The target is an addiction module toxin of the RelE/StbE family, from the Microgenomates group.

Target sequence: MDKKFEVYTLKKIDKHLNRIHPNDKKRILGYFVKLYDSPFPKGFDIIKLEGTINSFRARIGKVRIIYTVNYKQKEIIIIKVKYRKNAYRN

Starting nanobody, numbered sequentially along the chain: QVQLQESGGGLVQAGGSLRLSCAASGSIDSFWRMGWYRQAPGKQRELVAVILDGATSYADSVKGRFTISRDNAKNTVYLQMDSLRPEDTAVYYCNARRLESPAGSYWGQGTQVTVSS

Structure prediction before any mutation:
Amino acid sequence: MDKKFEVYTLKKIDKHLNRIHPNDKKRILGYFVKLYDSPFPKGFDIIKLEGTINSFRARIGKVRIIYTVNYKQKEIIIIKVKYRKNAYRN
Amino acid sequence: QVQLQESGGGLVQAGGSLRLSCAASGSIDSFWRMGWYRQAPGKQRELVAVILDGATSYADSVKGRFTISRDNAKNTVYLQMDSLRPEDTAVYYCNARRLESPAGSYWGQGTQVTVSS
């Protein structure tokens, strides 16, 4: 039986999620749950951030998520959630 | 403070079903991750299922047989366990926590599930 990752956010991320459109928030929280199974869920645009220790950026619809992976402790920490540039144009 | 109380455990024949319930007291919203863990004698506690805002993940050993669900109005989380096997025998624990780190975890006292062959 494989141990799952545990998923956490930095303190300020919870407040930020309250300001995100509800449909986008649902997608983001859904992605957090997929991270329990794998730090690199299939079907997502994920890149490693150069110059960092195990940090990655995923594109989830209109939103970018930046997170770190601790393989030894089996922990993933969400460090940034923000809309992609030009997600909304008026 | 959050308090959790499990119910629904018991003795069941292999192939049978049980539904566990976890009633939560206190303020729990969509940012609370709820989960079920189990611990068999002599083994480490393992994650069985997690639910966050309707999205779910399962241990490979229970996929397709167990279903986690949450009734926010009743502040209750369920684990429907179907096609039970003797290796599912364990004490099952409900767990609640916020996503933010560091986070306090809240645990129920556990409910025994015993699956006889």

Every structure and every effect on binding described here is a computed prediction, not a measurement.

The first round makes two substitutions in the binder, S57T in CDR2 and E100S in CDR3. Ser57 hydrogen-bonds to the target's Asp37, while Glu100 rests against the target's Lys11, close to the like charge of Asp14. The variant is predicted to bind better and becomes the incumbent. Thr57 keeps the hydrogen bond and adds packing against Val33 and Tyr36. Ser100 hydrogen-bonds to Asp14 and, through its backbone, to Thr9, a target residue that the binder's Ser101 releases. Both the extra methyl group and the relief of repulsion could contribute.

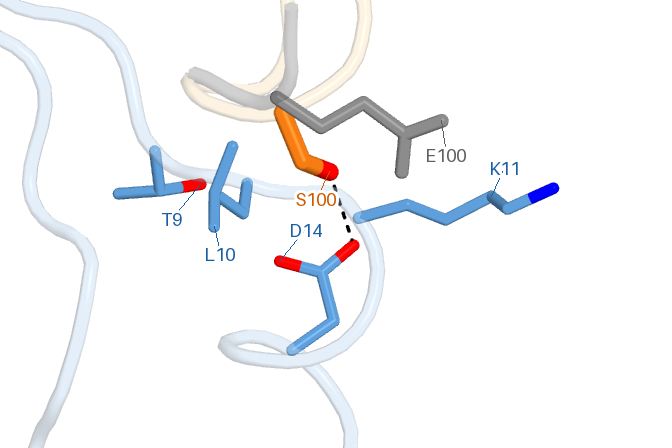
E100S beside the target's Thr9, Lys11 and Asp14, with the old side chain gray, the new one orange and target residues blue. Dashes in these pictures mark polar contacts in a single prediction; some don't hold up in repeat predictions, and the text doesn't count them.

Next comes T57I, replacing the threonine that touches the target's Val33 and Tyr36 and hydrogen-bonds to Asp37. Predicted affinity falls. Isoleucine reaches the same residues but cannot form the side-chain hydrogen bond, and the binder's Tyr58 loses its backbone bond to the target's Lys4. The hydroxyl seems to be worth more here than added hydrophobic bulk.

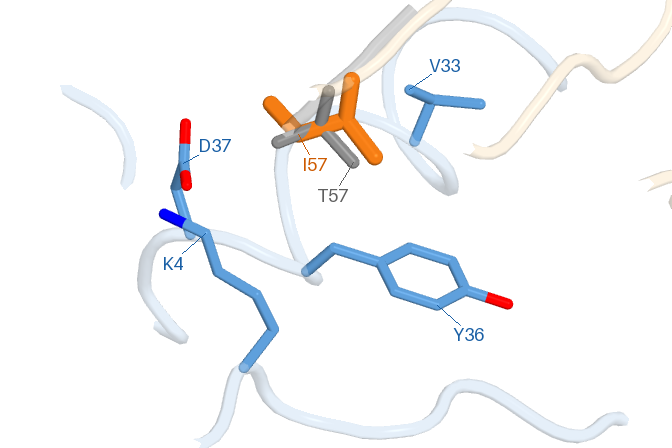
T57I with the target's Lys4, Val33, Tyr36 and Asp37.

Round three pairs D53R in CDR2 with R97H in CDR3. Asp53 lies against the target's Leu29. Arg97 forms a salt bridge with the target's Glu6, hydrogen-bonds to Tyr36 and the Val7 backbone, and leans on Tyr8. The pair ranks lower than the incumbent. Arg53 still meets Leu29, but His97 retains only Tyr8. Histidine is shorter and mostly uncharged, so the lost polar network is the likelier cause.

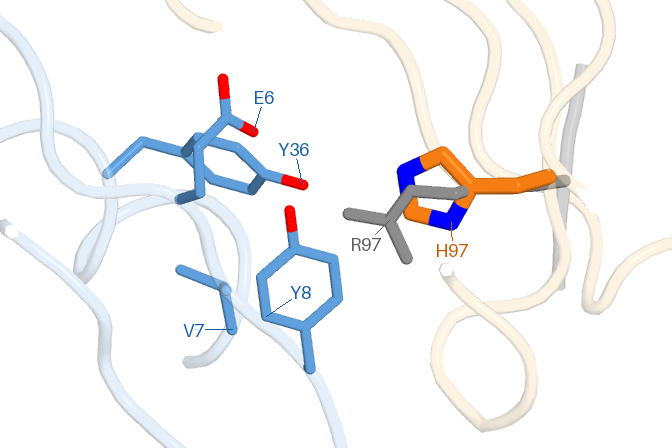
R97H with the target's Glu6, Val7, Tyr8 and Tyr36.

L52Y and R98K follow. In CDR2, Leu52 sits on the target's helical residues Leu29 and Val33, and in CDR3, Arg98 forms a salt bridge with the target's Asp14. This design is predicted to bind much worse. Tyr52 trades Val33 for Phe32, and Lys98 only grazes Asp14 despite keeping the positive charge. The ring may fit the helix poorly, lysine may lack arginine's reach, or both.

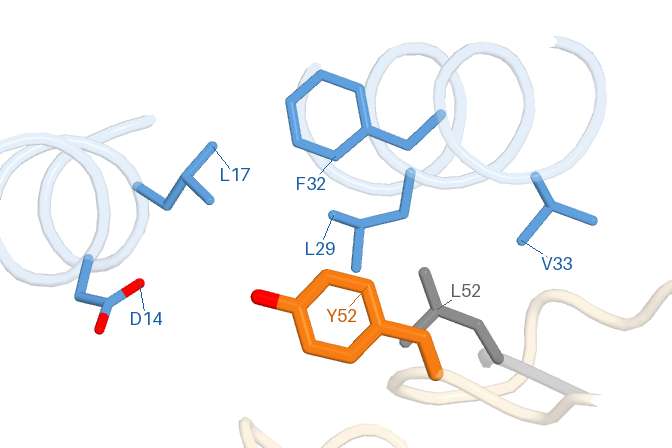
L52Y with the target's Leu29, Phe32 and Val33.

Round five tries R97F alone, at the arginine that engages the target's Glu6, Val7, Tyr8 and Tyr36. Predicted affinity drops sharply. Phenylalanine keeps the Tyr8 packing but has no charge or hydrogen-bond donor to offer the others, and the binder's Asp60 now lies near the target's similarly charged Asp2. This single substitution suggests that Arg97 matters chiefly for its polar interactions.

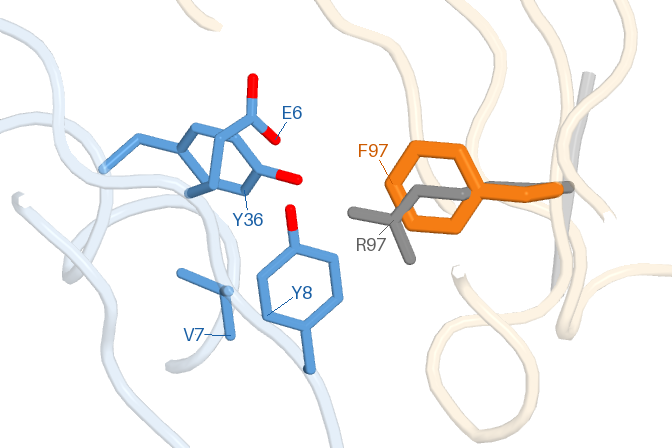
R97F with the target's Glu6, Val7, Tyr8 and Tyr36.

D53F and S100D are tested together. Asp53 touches the target's Leu29, and Ser100 hydrogen-bonds to the target's Thr9 and Asp14. The result ranks far lower. Phe53 extends its packing to Lys26, while Asp100 loses the hydrogen bonds and sits against Lys11 and Asp14. Returning a negative charge to the vicinity of Asp14 is a plausible cost, though the phenylalanine may share the blame.

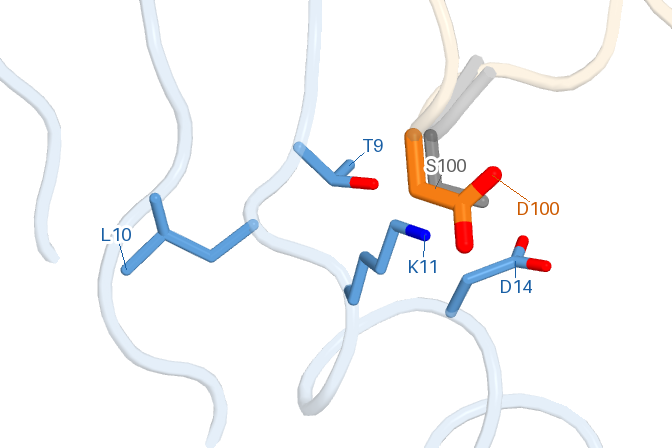
S100D with the target's Thr9, Lys11 and Asp14.

Round seven turns to CDR1 with F31S and R33G. Phe31 lies across the target's Lys25 and Leu29, and Arg33 forms a salt bridge with the target's Glu6. The variant is predicted to bind worse. Ser31 just brushes Lys25, and Gly33 makes no lasting contact. Both substitutions remove interactions without supplying replacements, which probably explains the decline.

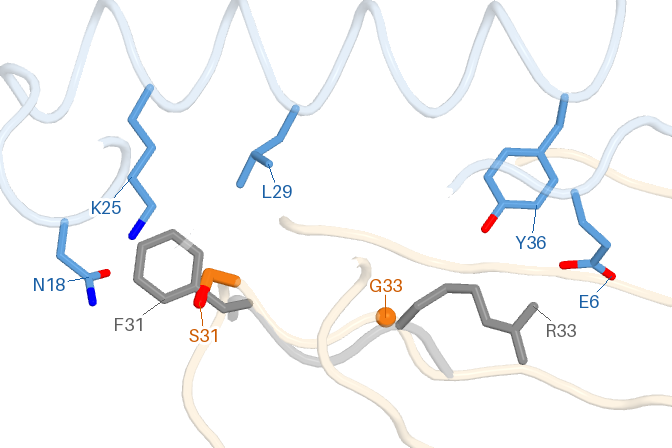
F31S and R33G with the target's Glu6, Lys25 and Leu29.

In CDR2, D53I and A55P replace residues that rest on the target's Leu29 and Val33, respectively. There is a large fall in predicted affinity. The new side chains keep those partners, but the binder shifts. Its Trp32 and Leu52 gain contacts, while its Phe31 leaves the target's Lys25 and Leu29 and its Tyr37 loses a hydrogen bond to the target's Glu6. Proline and the branched isoleucine both restrict the backbone, so either may reshape the loop.

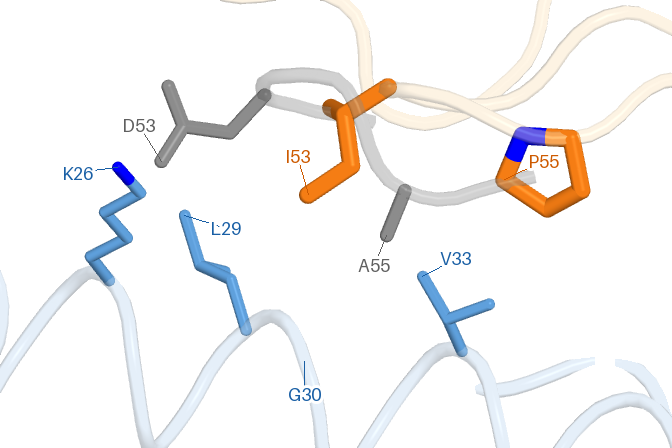
D53I and A55P with the target's Lys26, Leu29, Gly30 and Val33.

Round nine combines F31L with L99D. Phe31 covers the target's Lys25 and Leu29. Leu99, in CDR3, packs against the target's Thr9 and Phe32 and shares a backbone-to-backbone hydrogen bond with Thr9. The combination ranks lower. Leu31 contacts Leu17 and Leu29, whereas Asp99 abandons its site for Lys11, and the binder's neighboring Ser100 loses its hydrogen bonds. A carboxylate probably cannot settle beside Phe32, although the effect of Leu31 is not separated out.

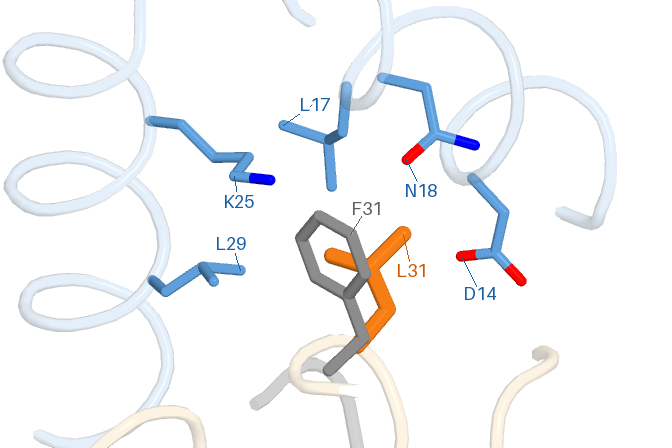
F31L with the target's Leu17, Lys25 and Leu29.

T57V and L99G come next. Thr57 touches the target's Val33, Tyr36 and Asp37, and Leu99 holds the target's Thr9 and Phe32. The design is predicted to bind far worse, and no reliable binding position emerges, so its contacts cannot be read. On chemical grounds, valine lacks the hydroxyl for Asp37, and glycine removes a hydrophobic side chain while loosening the loop.

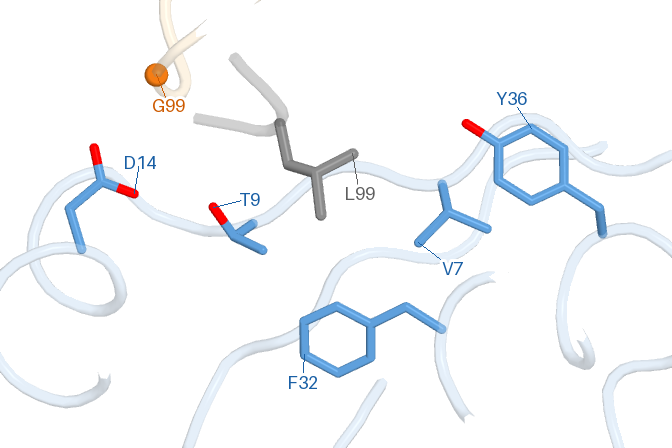
L99G in the variant laid onto the earlier design's pose, with the target's Thr9 and Phe32.

Round eleven introduces R97K and R98K. Arg97 ties together the target's Glu6, Val7, Tyr8 and Tyr36, and Arg98 pairs with the target's Asp14. Predicted affinity declines. Lys97 preserves the Glu6 salt bridge and Tyr8 packing but not the hydrogen bonds to Val7 and Tyr36, and Lys98 again hardly reaches Asp14. Charge alone appears insufficient, as arginine's broad guanidinium group can serve more partners than lysine's amine.

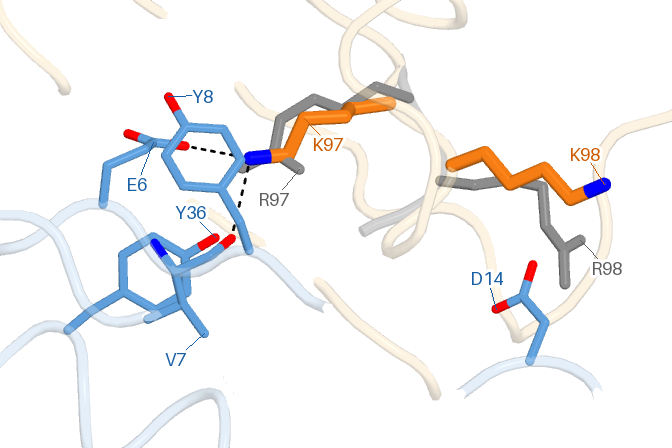
R97K and R98K with the target's Glu6, Val7, Tyr8, Asp14 and Tyr36.

F31D is tried by itself, replacing the ring that rests on the target's Lys25 and Leu29. The variant ranks higher and takes over as the incumbent. Asp31 gives up Leu29 but forms a salt bridge with Lys25, so a complementary charge seems more useful here than hydrophobic packing. Neither serine nor leucine offered that charge, though both were tested alongside other substitutions.

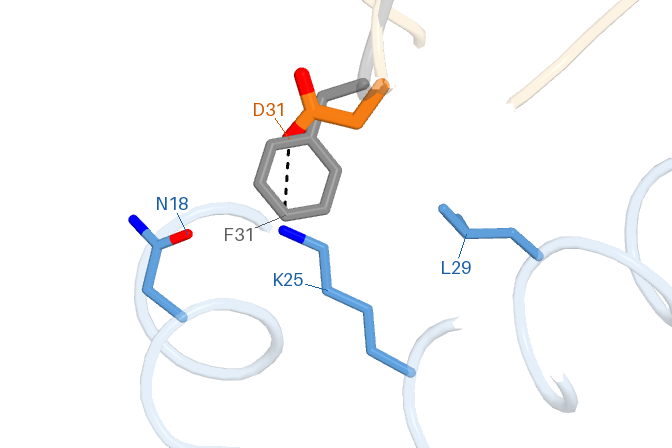
F31D with the target's Asn18, Lys25 and Leu29.

Round thirteen makes R33Q and L99I. Arg33 pairs with the target's Glu6 and touches Tyr36, while Leu99 sits against the target's Thr9 and Phe32. The design is predicted to bind much worse. Ile99 reproduces leucine's contacts, including the backbone bond. Gln33 hydrogen-bonds to Tyr36 but forfeits the salt bridge, and the binder's Arg97 stops packing against Glu6. Weakened contact with Glu6 is the more visible explanation, although isoleucine's different shape could also matter.

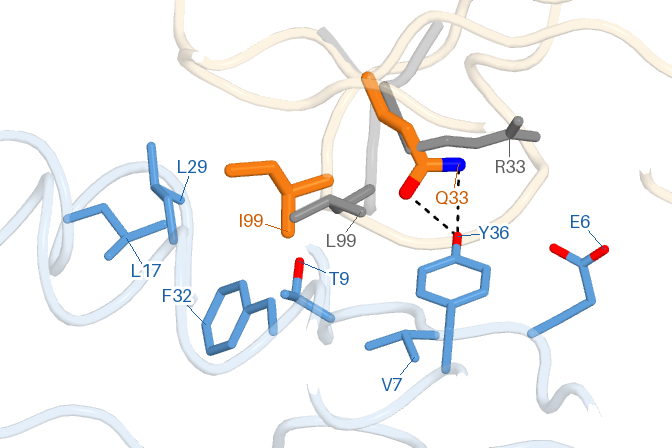
L99I and R33Q with the target's Glu6, Thr9, Phe32 and Tyr36.

Further along CDR3 come S101Y and P102S. Ser101 has no consistent contact in the incumbent, and Pro102 lies against the target's Tyr8. Predicted affinity rises, making this the new incumbent. Tyr101 packs against the target's Tyr8 and Ile77 and forms a backbone-to-backbone hydrogen bond with Thr9. Ser102 only skims Lys11, and the binder's Ser100 gives up its hydrogen bonds. The ring's coverage of these strand residues probably outweighs those losses, though removing proline may also let the loop adjust.

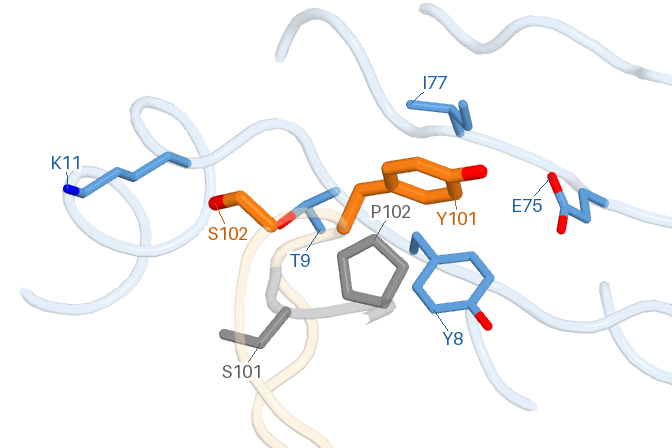
S101Y and P102S, with the old binder laid onto the new pose, beside the target's Tyr8, Thr9, Lys11 and Ile77.

Round fifteen applies R97N and R98N to the arginines whose partners include the target's Glu6 and Asp14, respectively. This variant ranks far below the incumbent. Asn97 has only a glancing contact with Tyr8, as does Asn98 with Asp14, and the binder's Ser100 no longer rests on Asp14. Asparagine is polar but neutral, and apparently too short to stand in for arginine.

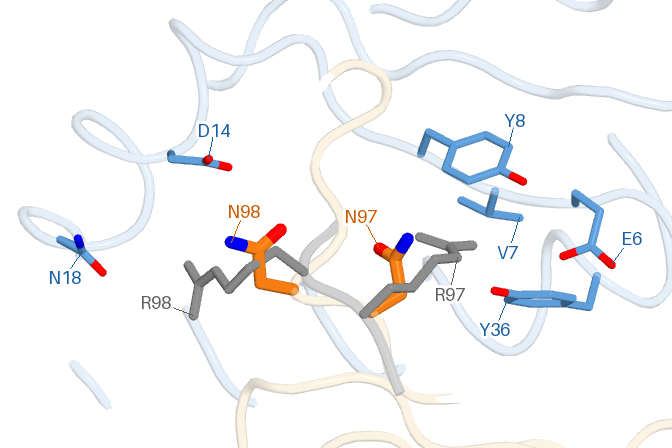
R97N and R98N with the target's Glu6, Val7, Tyr8, Asp14 and Tyr36.

Y101R and S102A then replace the tyrosine that contacts the target's Tyr8, Thr9 and Ile77 and the serine that skims the target's Lys11. Predicted affinity is about unchanged, and the incumbent stays. Arg101 keeps Tyr8, loses Ile77 and the Thr9 bond, and gains a salt bridge with Glu75. Ala102 makes no steady contact, while the binder's Ser100 recovers its backbone bond to Thr9. The gains and losses seem to balance.

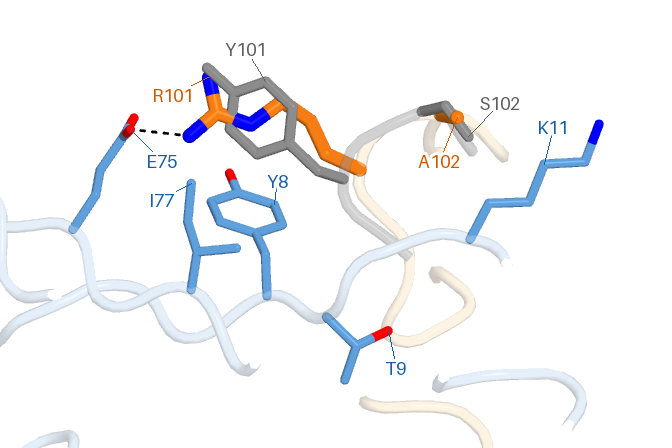
Y101R and S102A with the target's Tyr8, Thr9, Glu75 and Ile77.

Round seventeen joins A59Q in CDR2 with R98N. Ala59 has only marginal contact with the target's Lys4, and Arg98 forms the salt bridge with the target's Asp14. The variant is predicted to bind far worse. Gln59 is just as marginal, while Asn98 loses the salt bridge and the binder's Ser100 again slips off Asp14. That points toward position 98, although no round alters it alone.

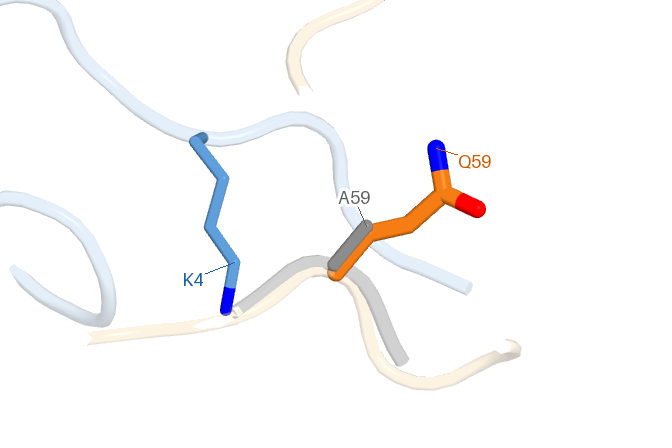
A59Q beside the target's Lys4.

The best design overall is the one from round fourteen, carrying F31D, S57T, E100S, S101Y and P102S. It ranks far higher than the starting nanobody, and its interface is predicted with confidence.

Final sequence: QVQLQESGGGLVQAGGSLRLSCAASGSIDSDWRMGWYRQAPGKQRELVAVILDGATTYADSVKGRFTISRDNAKNTVYLQMDSLRPEDTAVYYCNARRLSYSAGSYWGQGTQVTVSS

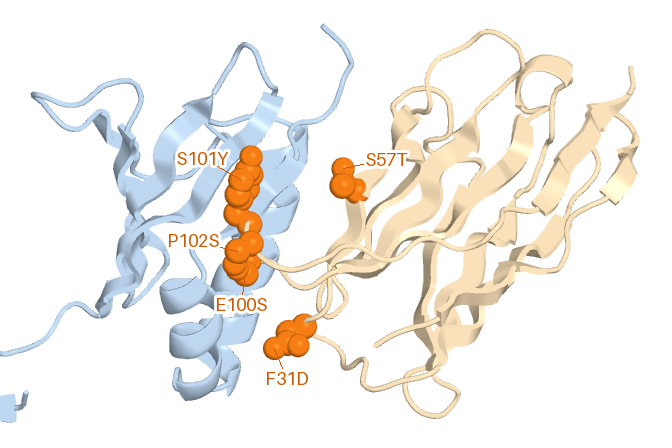
The final complex, with the target pale blue, the binder pale orange and side chains that differ from the start as orange spheres.

The predictions favor a binder that meets this target's charges with well-placed partners. Arg97 has the clearest support, pairing with the target's Glu6 while hydrogen-bonding to Val7 and Tyr36. Arg33 and Arg98, facing the target's Glu6 and Asp14, also appear important, though that evidence comes from paired substitutions. Aspartate is favored at binder position 31, opposite the target's Lys25. At 57, a small hydroxyl-bearing residue such as threonine suits the target's Asp37.

The favored packing comes from the binder's Leu52 on the target's Leu29 and Val33, and from its Leu99 on Thr9 and Phe32. Binder position 101 suits a large side chain over the target's Tyr8, either tyrosine reaching Ile77 or arginine reaching Glu75. The predictions argue against an acid at 100 near the target's Asp14, purely hydrophobic residues at 57 or 97, and glycine or aspartate at 99. They also advise caution with bulky or rigid residues at 52, 53 and 55, and with replacing the interface arginines, even by lysine.